# Mutating a minibinder against a helix-turn-helix transcriptional regulator

The surface covered by this binder is a mostly helical face of a helix-turn-helix transcriptional regulator from Pseudomonadota, where nonpolar side chains lie among polar ones. The 83-residue minibinder starts with its helices 1 and 4 against that face. All structures and changes in binding here are computed, not measured.

Target sequence: MRHITSSQGRVAQVGRAIAWIGKNFRDRFSIEQLAAEIGMSSSSLHEHFRAVTAITPVQFQKQLRLQNARSLMLVEDIDVTTAALRVGYESSSQFSREYRRHFGEPPARDIGAIVESGVCGVGMRQEKAVAIEGECCFSR

Starting binder: MSAAEALIFFFRLSAEGGEPSPEDRERFARGAEEALERAKASPSPDAERKRAALERLLRMLREGRSAEDILGFLMPAQDVLLQ

A model of the two together, with the target as the first chain:
Amino acid sequence: MRHITSSQGRVAQVGRAIAWIGKNFRDRFSIEQLAAEIGMSSSSLHEHFRAVTAITPVQFQKQLRLQNARSLMLVEDIDVTTAALRVGYESSSQFSREYRRHFGEPPARDIGAIVESGVCGVGMRQEKAVAIEGECCFSR
Amino acid sequence: MSAAEALIFFFRLSAEGGEPSPEDRERFARGAEEALERAKASPSPDAERKRAALERLLRMLREGRSAEDILGFLMPAQDVLLQ
């Protein structure tokens, strides 16, 4: 069922784009490069990606970088500057601004609140507890 | 059902402020169970990480976690899950 009708084919094409971004989000890439990798024209990729995800590939990459950085800071206890660099930001100040825009809090404050409330795991907000429990406490 | 389809679904749902139905949760749980069986057939260290990620996804779906929580897990885990 791999190469099916236009609707299912569109979801599959965008899925390949997402997978490629997942492997390459730390590095800068162009829409032309991504489109070539998945066998689409740049205009079709942009149109289909937006139709399926509601955002552009660049916006998706940005969200992926921010979510990965948050996970790194929570799980590996690394500082803000190190997390920003690891996910491909060249500037920790730019990272912090984009992080706050997306999550509502600056990185240090967001992580600090999560760690203080979630260290024991009991009574914390479910979304924060799951991130900590799944990565730190129960996988091993 | 593929990990990419799950990611897209929860991405859109979270952006709309919505939550998955019980039927959606069961559908994705079934897909995760199938992927777990495939991962057990592979002997690689990548398969071990994939199994752990899938088990956590299953737990989140069964516990009734929000779309936002599930997405917050899926996005960092996609490198492992979309292999």

Mutations are always in the binder. Each candidate is made from, and compared with, the best design so far, called the reference.

1. What does I8V do in helix 1? It is predicted to impair binding severely. Binder I8 rests against target I18 and V52, whereas with valine the binder cannot be placed reliably. Valine is only one carbon smaller, which suggests that this nonpolar patch needs the reach of isoleucine. I8 stays.

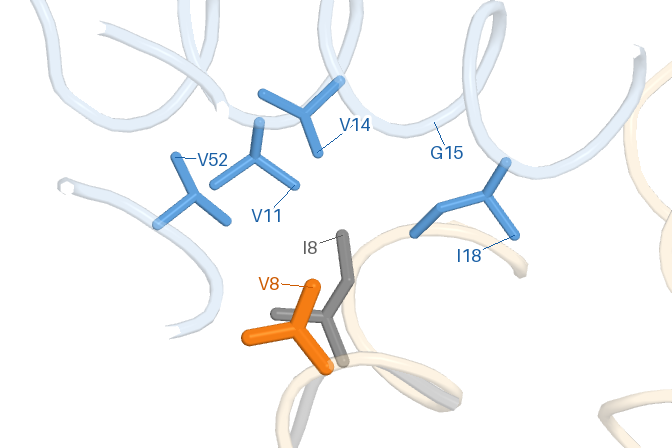
I8V near target V14, I18 and V52, with the old side chain gray, the new one orange and target residues blue. The close-ups each come from a single predicted structure, whose polar contacts are dashed; the text goes by what most predictions agree on, which may be fewer bonds.

2. How does R51Q/D69E/D79E fare? The modelled interaction gets stronger, and this candidate becomes the reference. Binder positions 51 and 69 have no lasting target contact before or after. In helix 4, D79 only grazes target G22, but the longer E79 forms a salt bridge with target R26. That pairing is the likeliest cause, although the mutations are not tested separately.

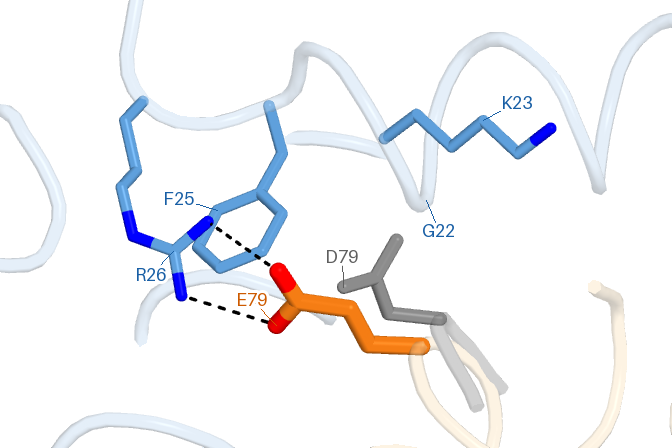
D79E beside target G22 and R26.

3. What follows from G72L in helix 4? Predicted binding falls sharply, so glycine is kept. Binder G72 lightly touches target Q67, and the leucine version has no dependable bound arrangement. The helix probably passes too close to the target here to accommodate a bulky side chain.

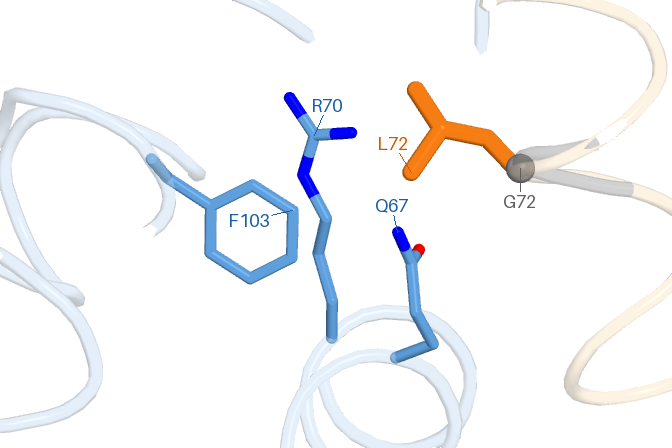
G72L laid onto the earlier design's pose, with target Q67, R70 and F103.

4. What is the effect of A4R/E5M/Q78V? It is predicted to diminish binding and is dropped. In helix 1, R4 and M5 turn faint contacts with target G15 and V11, respectively, into closer packing. In helix 4, Q78 lies against target G22 and L64, but V78 reaches only G22, and the binder moves. Losing L64 may outweigh the gains, though no single mutation can be blamed.

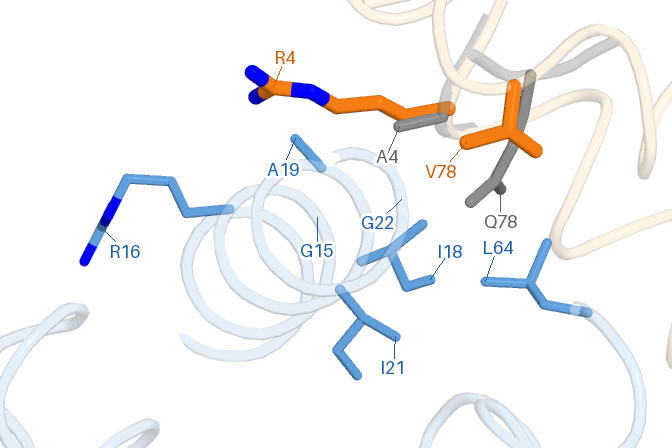
Q78V and A4R with target G15, G22 and L64.

5. How does the design respond to M75S? The modelled interaction gets far weaker. Binder M75, in helix 4, nestles among target F60, Q63, L64 and Q67; with serine, no trustworthy complex emerges. A short polar side chain presumably leaves empty the space that methionine fills. The reference stands.

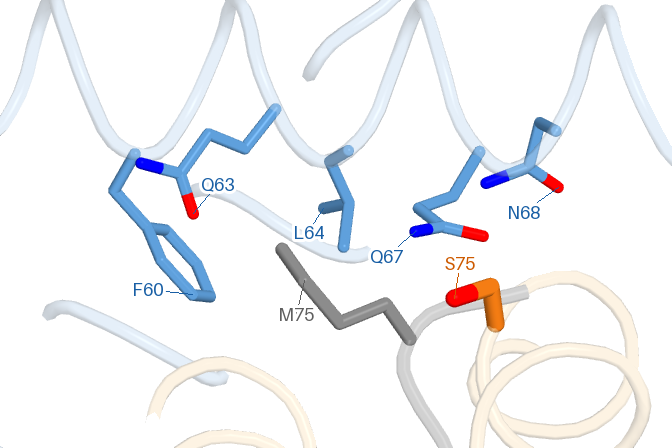
M75S among target F60, Q63, L64 and Q67.

6. What happens with P76V, one position along? It is predicted to improve binding and is carried forward. Binder P76 contacts target Q67, N68 and S71, and valine keeps Q67 and S71. As the binder resettles, its M75 backbone gains a hydrogen bond to target N68, while its L82 leaves target A19. Proline constrains a helix and lacks a backbone NH, so replacing it may let helix 4 sit more comfortably.

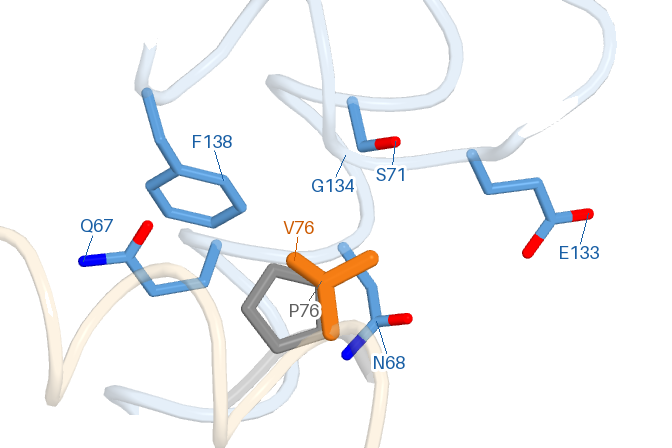
P76V facing target Q67, N68 and S71.

7. Where does F73Y lead? Predicted binding is essentially unchanged, and F73 stays. This helix 4 residue has no persistent target contact as phenylalanine, while tyrosine skims target V122, G123 and M124. The binder shifts and its L82 regains target A19, but these contacts apparently add little.

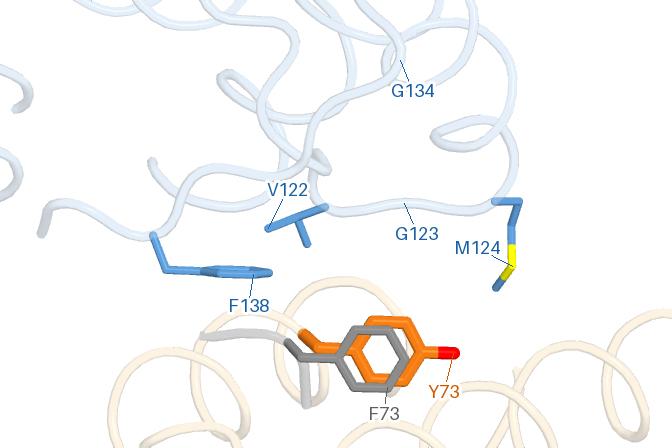
F73Y near target V122, G123 and M124.

8. What does E79K bring? It is predicted to diminish binding greatly. The salt bridge from binder E79 to target R26 gives way to a lysine whose positive charge sits near that arginine. The binder moves, its A4 losing target G15 as its L82 gains target A19. Turning attraction into repulsion is the probable cause, and glutamate is retained.

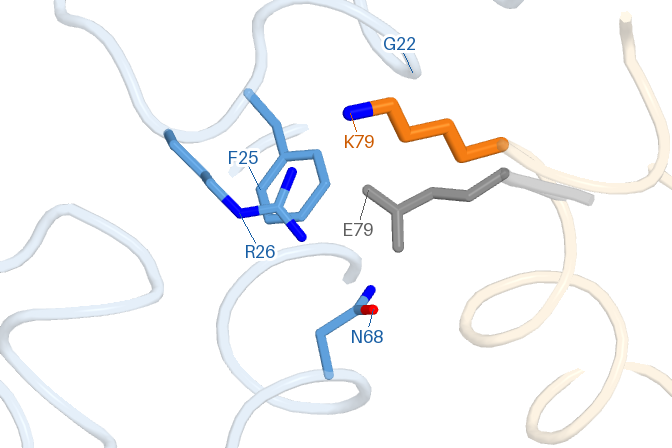
E79K beside target F25 and R26.

9. How does A52F/R65M/Q78M compare with the reference? The modelled interaction gets weaker, so none of these is kept. Binder position 52 stays out of contact, and loop residue 65 loses a glancing touch on target F138. Binder M78 adds target I18 and F60 to G22 and L64, but lacks the hydrogen bond that Q78 now makes to the G22 backbone. The repositioned binder also brings its L7 onto target F60 and its L82 onto target A19. The lost hydrogen bond may matter more than the added packing, though the other mutations could contribute.

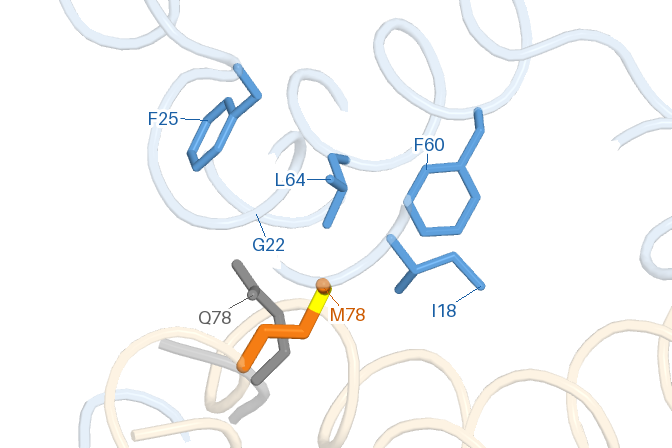
Q78M with target I18, G22, F60 and L64.

10. What about R65A on its own? Predicted binding holds level, and the reference is unchanged. Alanine gives up the light contact with target F138, while binder L82 picks up target A19. The arginine seems dispensable, so its loss is an unlikely explanation for the previous result.

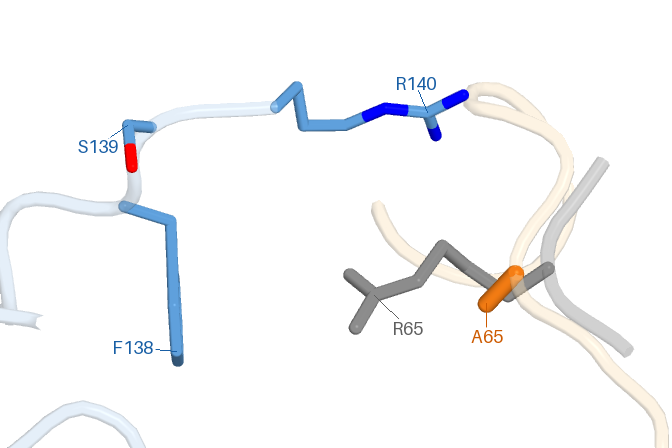
R65A near target F138, S139 and R140.

11. What comes of M75Y? It is predicted to impair binding heavily, and M75 stays. Tyrosine keeps methionine's target neighbours and even adds a hydrogen bond to target Q63. However, the binder is displaced, and its F11 loses target F60 although its L82 gains target A19. Taken with M75S, this suggests a pocket that needs filling but suits a flexible chain better than a rigid ring.

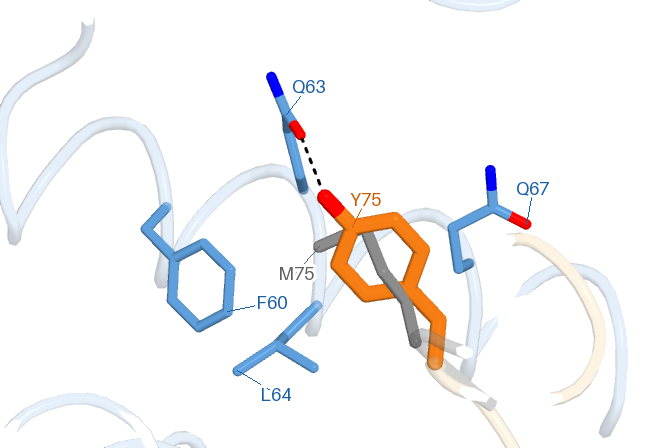
M75Y among target F60, Q63, L64 and Q67.

12. How does G72H turn out? The modelled interaction weakens. Where glycine just brushes target Q67 and F138, histidine presses against Q67 and hydrogen-bonds to it. Elsewhere, binder L82 gains target A19, but binder R12 loses its hydrogen bond to the target A51 backbone. As with leucine, added bulk appears costly, even when it makes a polar contact. Glycine remains.

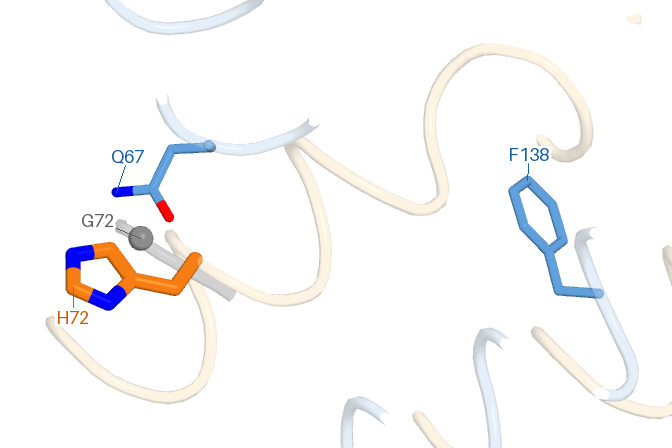
G72H next to target Q67 and F138.

13. What does E68R do in helix 4? It is predicted to boost binding, giving a new reference. Binder E68 has no stable target partner, and arginine only skims target F138 and R140. The binder adjusts, bringing its V76 against target N68 and its L82 against target A19. The gain may come from the altered charge or seating, since arginine's own contacts explain little.

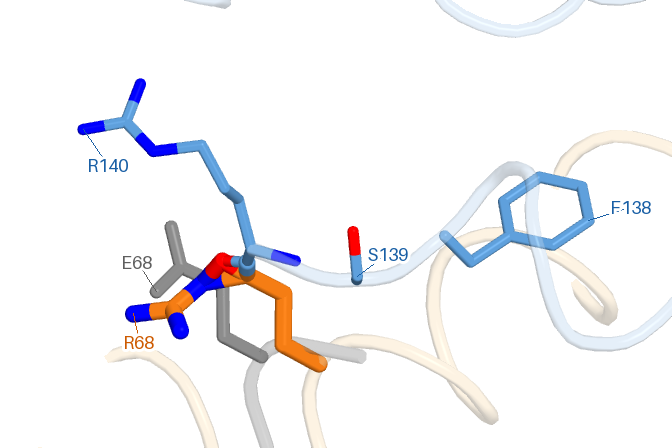
E68R near target F138, S139 and R140.

14. What results from R56P in helix 3? There is no appreciable change in predicted binding, so R56 stays. Arginine lightly contacts the target stretch from I132 to E135. Proline sits more firmly against I132 and E135, and binder R59 gains a salt bridge with target E135. These contacts may be worth little, or may be offset by the cost of proline in a helix.

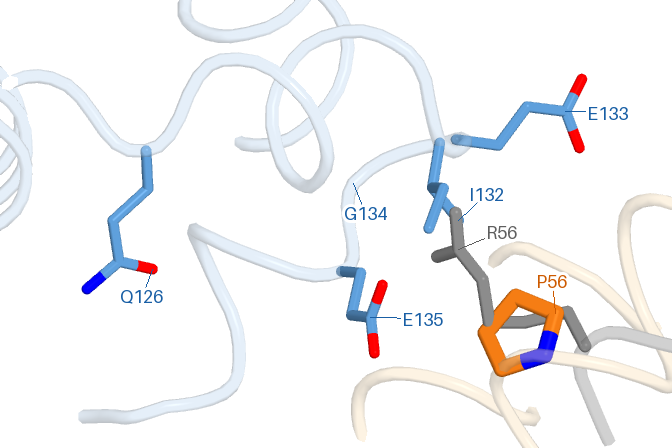
R56P alongside target I132 and E135.

15. How does F11T in helix 1 play out? The modelled interaction gets much stronger, and the mutation is adopted. Binder F11 lies against target I55, F60 and Q63, whereas threonine meets target T53 and I55. Binder L7 gains target I18 and binder I8 gains target V14, though binder R12 loses target V52. The smaller side chain plausibly lets its helix 1 neighbours fit more closely against the nonpolar surface.

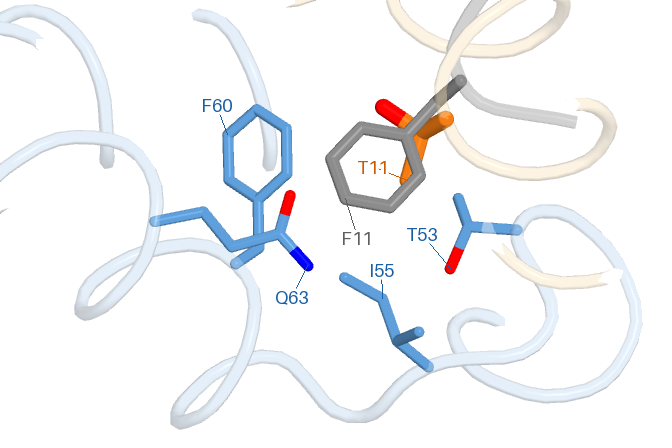
F11T with target T53, I55, F60 and Q63.

16. What is the outcome of R68A? Predicted binding stays about the same, and R68 is kept. In the current reference this arginine hydrogen-bonds to the backbone of target H102, while alanine makes no lasting contact. The earlier benefit of E68R may therefore owe more to removing glutamate than to adding arginine.

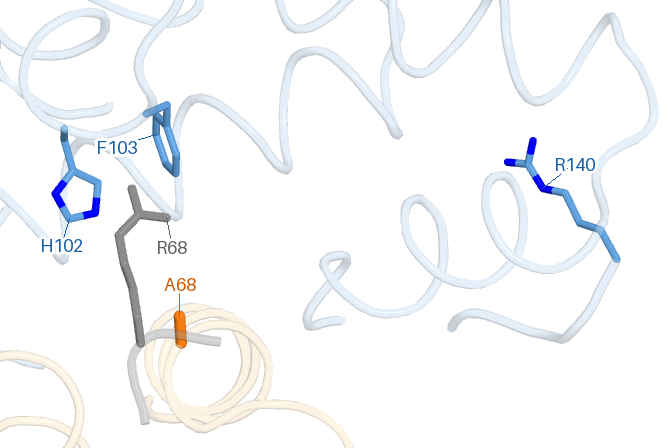
R68A near target H102, F103 and R140.

17. How does A15G/R56E/E79D perform? It is predicted to impair binding and is set aside. Binder position 15 loses faint contacts with target T53, A54 and I55. Binder position 56 trades packing against target E135 and F138 for a slight touch on E127, and binder D79 loses the salt bridge to target R26. As the binder shifts, its R59 pairs with target E127, and its Q78 hydrogen bond moves from the backbone of target G22 to that of I18. The lost R26 bridge fits the earlier results at position 79, but its share is not isolated.

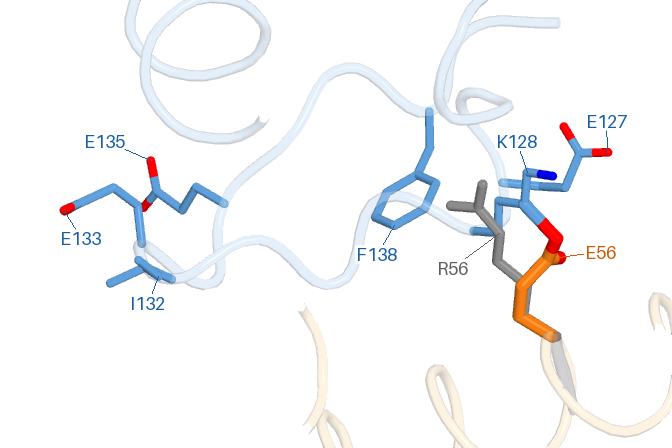
R56E with target E127, E135 and F138.

The best design overall is candidate 15, which carries F11T/R51Q/E68R/D69E/P76V/D79E. Its interface is modelled with confidence, and it is predicted to bind far better than the starting design.

Final binder: MSAAEALIFFTRLSAEGGEPSPEDRERFARGAEEALERAKASPSPDAERKQAALERLLRMLREGRSAREILGFLMVAQEVLLQ

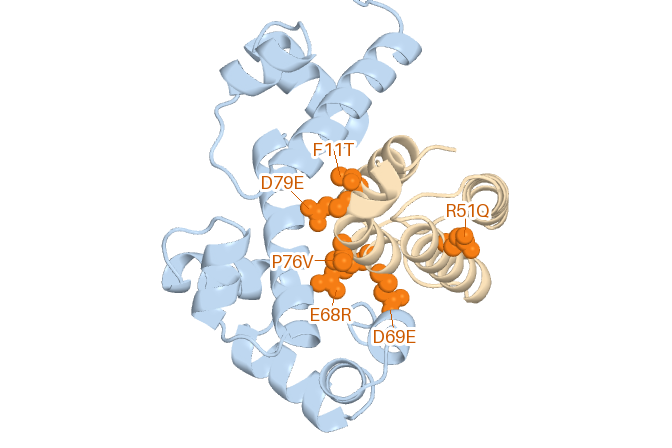
The whole final complex, with the target pale blue, the binder pale orange and side chains that differ from the start as orange spheres.

The predictions favor an interface carried by binder helices 1 and 4. Helix 1 does best with isoleucine at position 8, reaching target V14, I18 and V52, and a compact threonine at 11 against target T53 and I55. In helix 4, they favor glycine at 72, flexible methionine at 75 among target F60, Q63, L64 and Q67, valine over proline at 76, and glutamate at 79 to pair with target R26. Glutamine at 78, hydrogen-bonded to the target G22 backbone, also looks worth keeping, though that evidence comes from combined mutations.

The models argue against shortening binder residue 8, a large ring at 11, bulk at 72, serine or tyrosine at 75, positive charge at 79 and, probably, negative charge at 68. Single mutations at binder positions 56, 65 and 73, which face the target's C-terminal stretch, make little predicted difference. On this surface, well-matched size and charge appear to count for more than added contacts.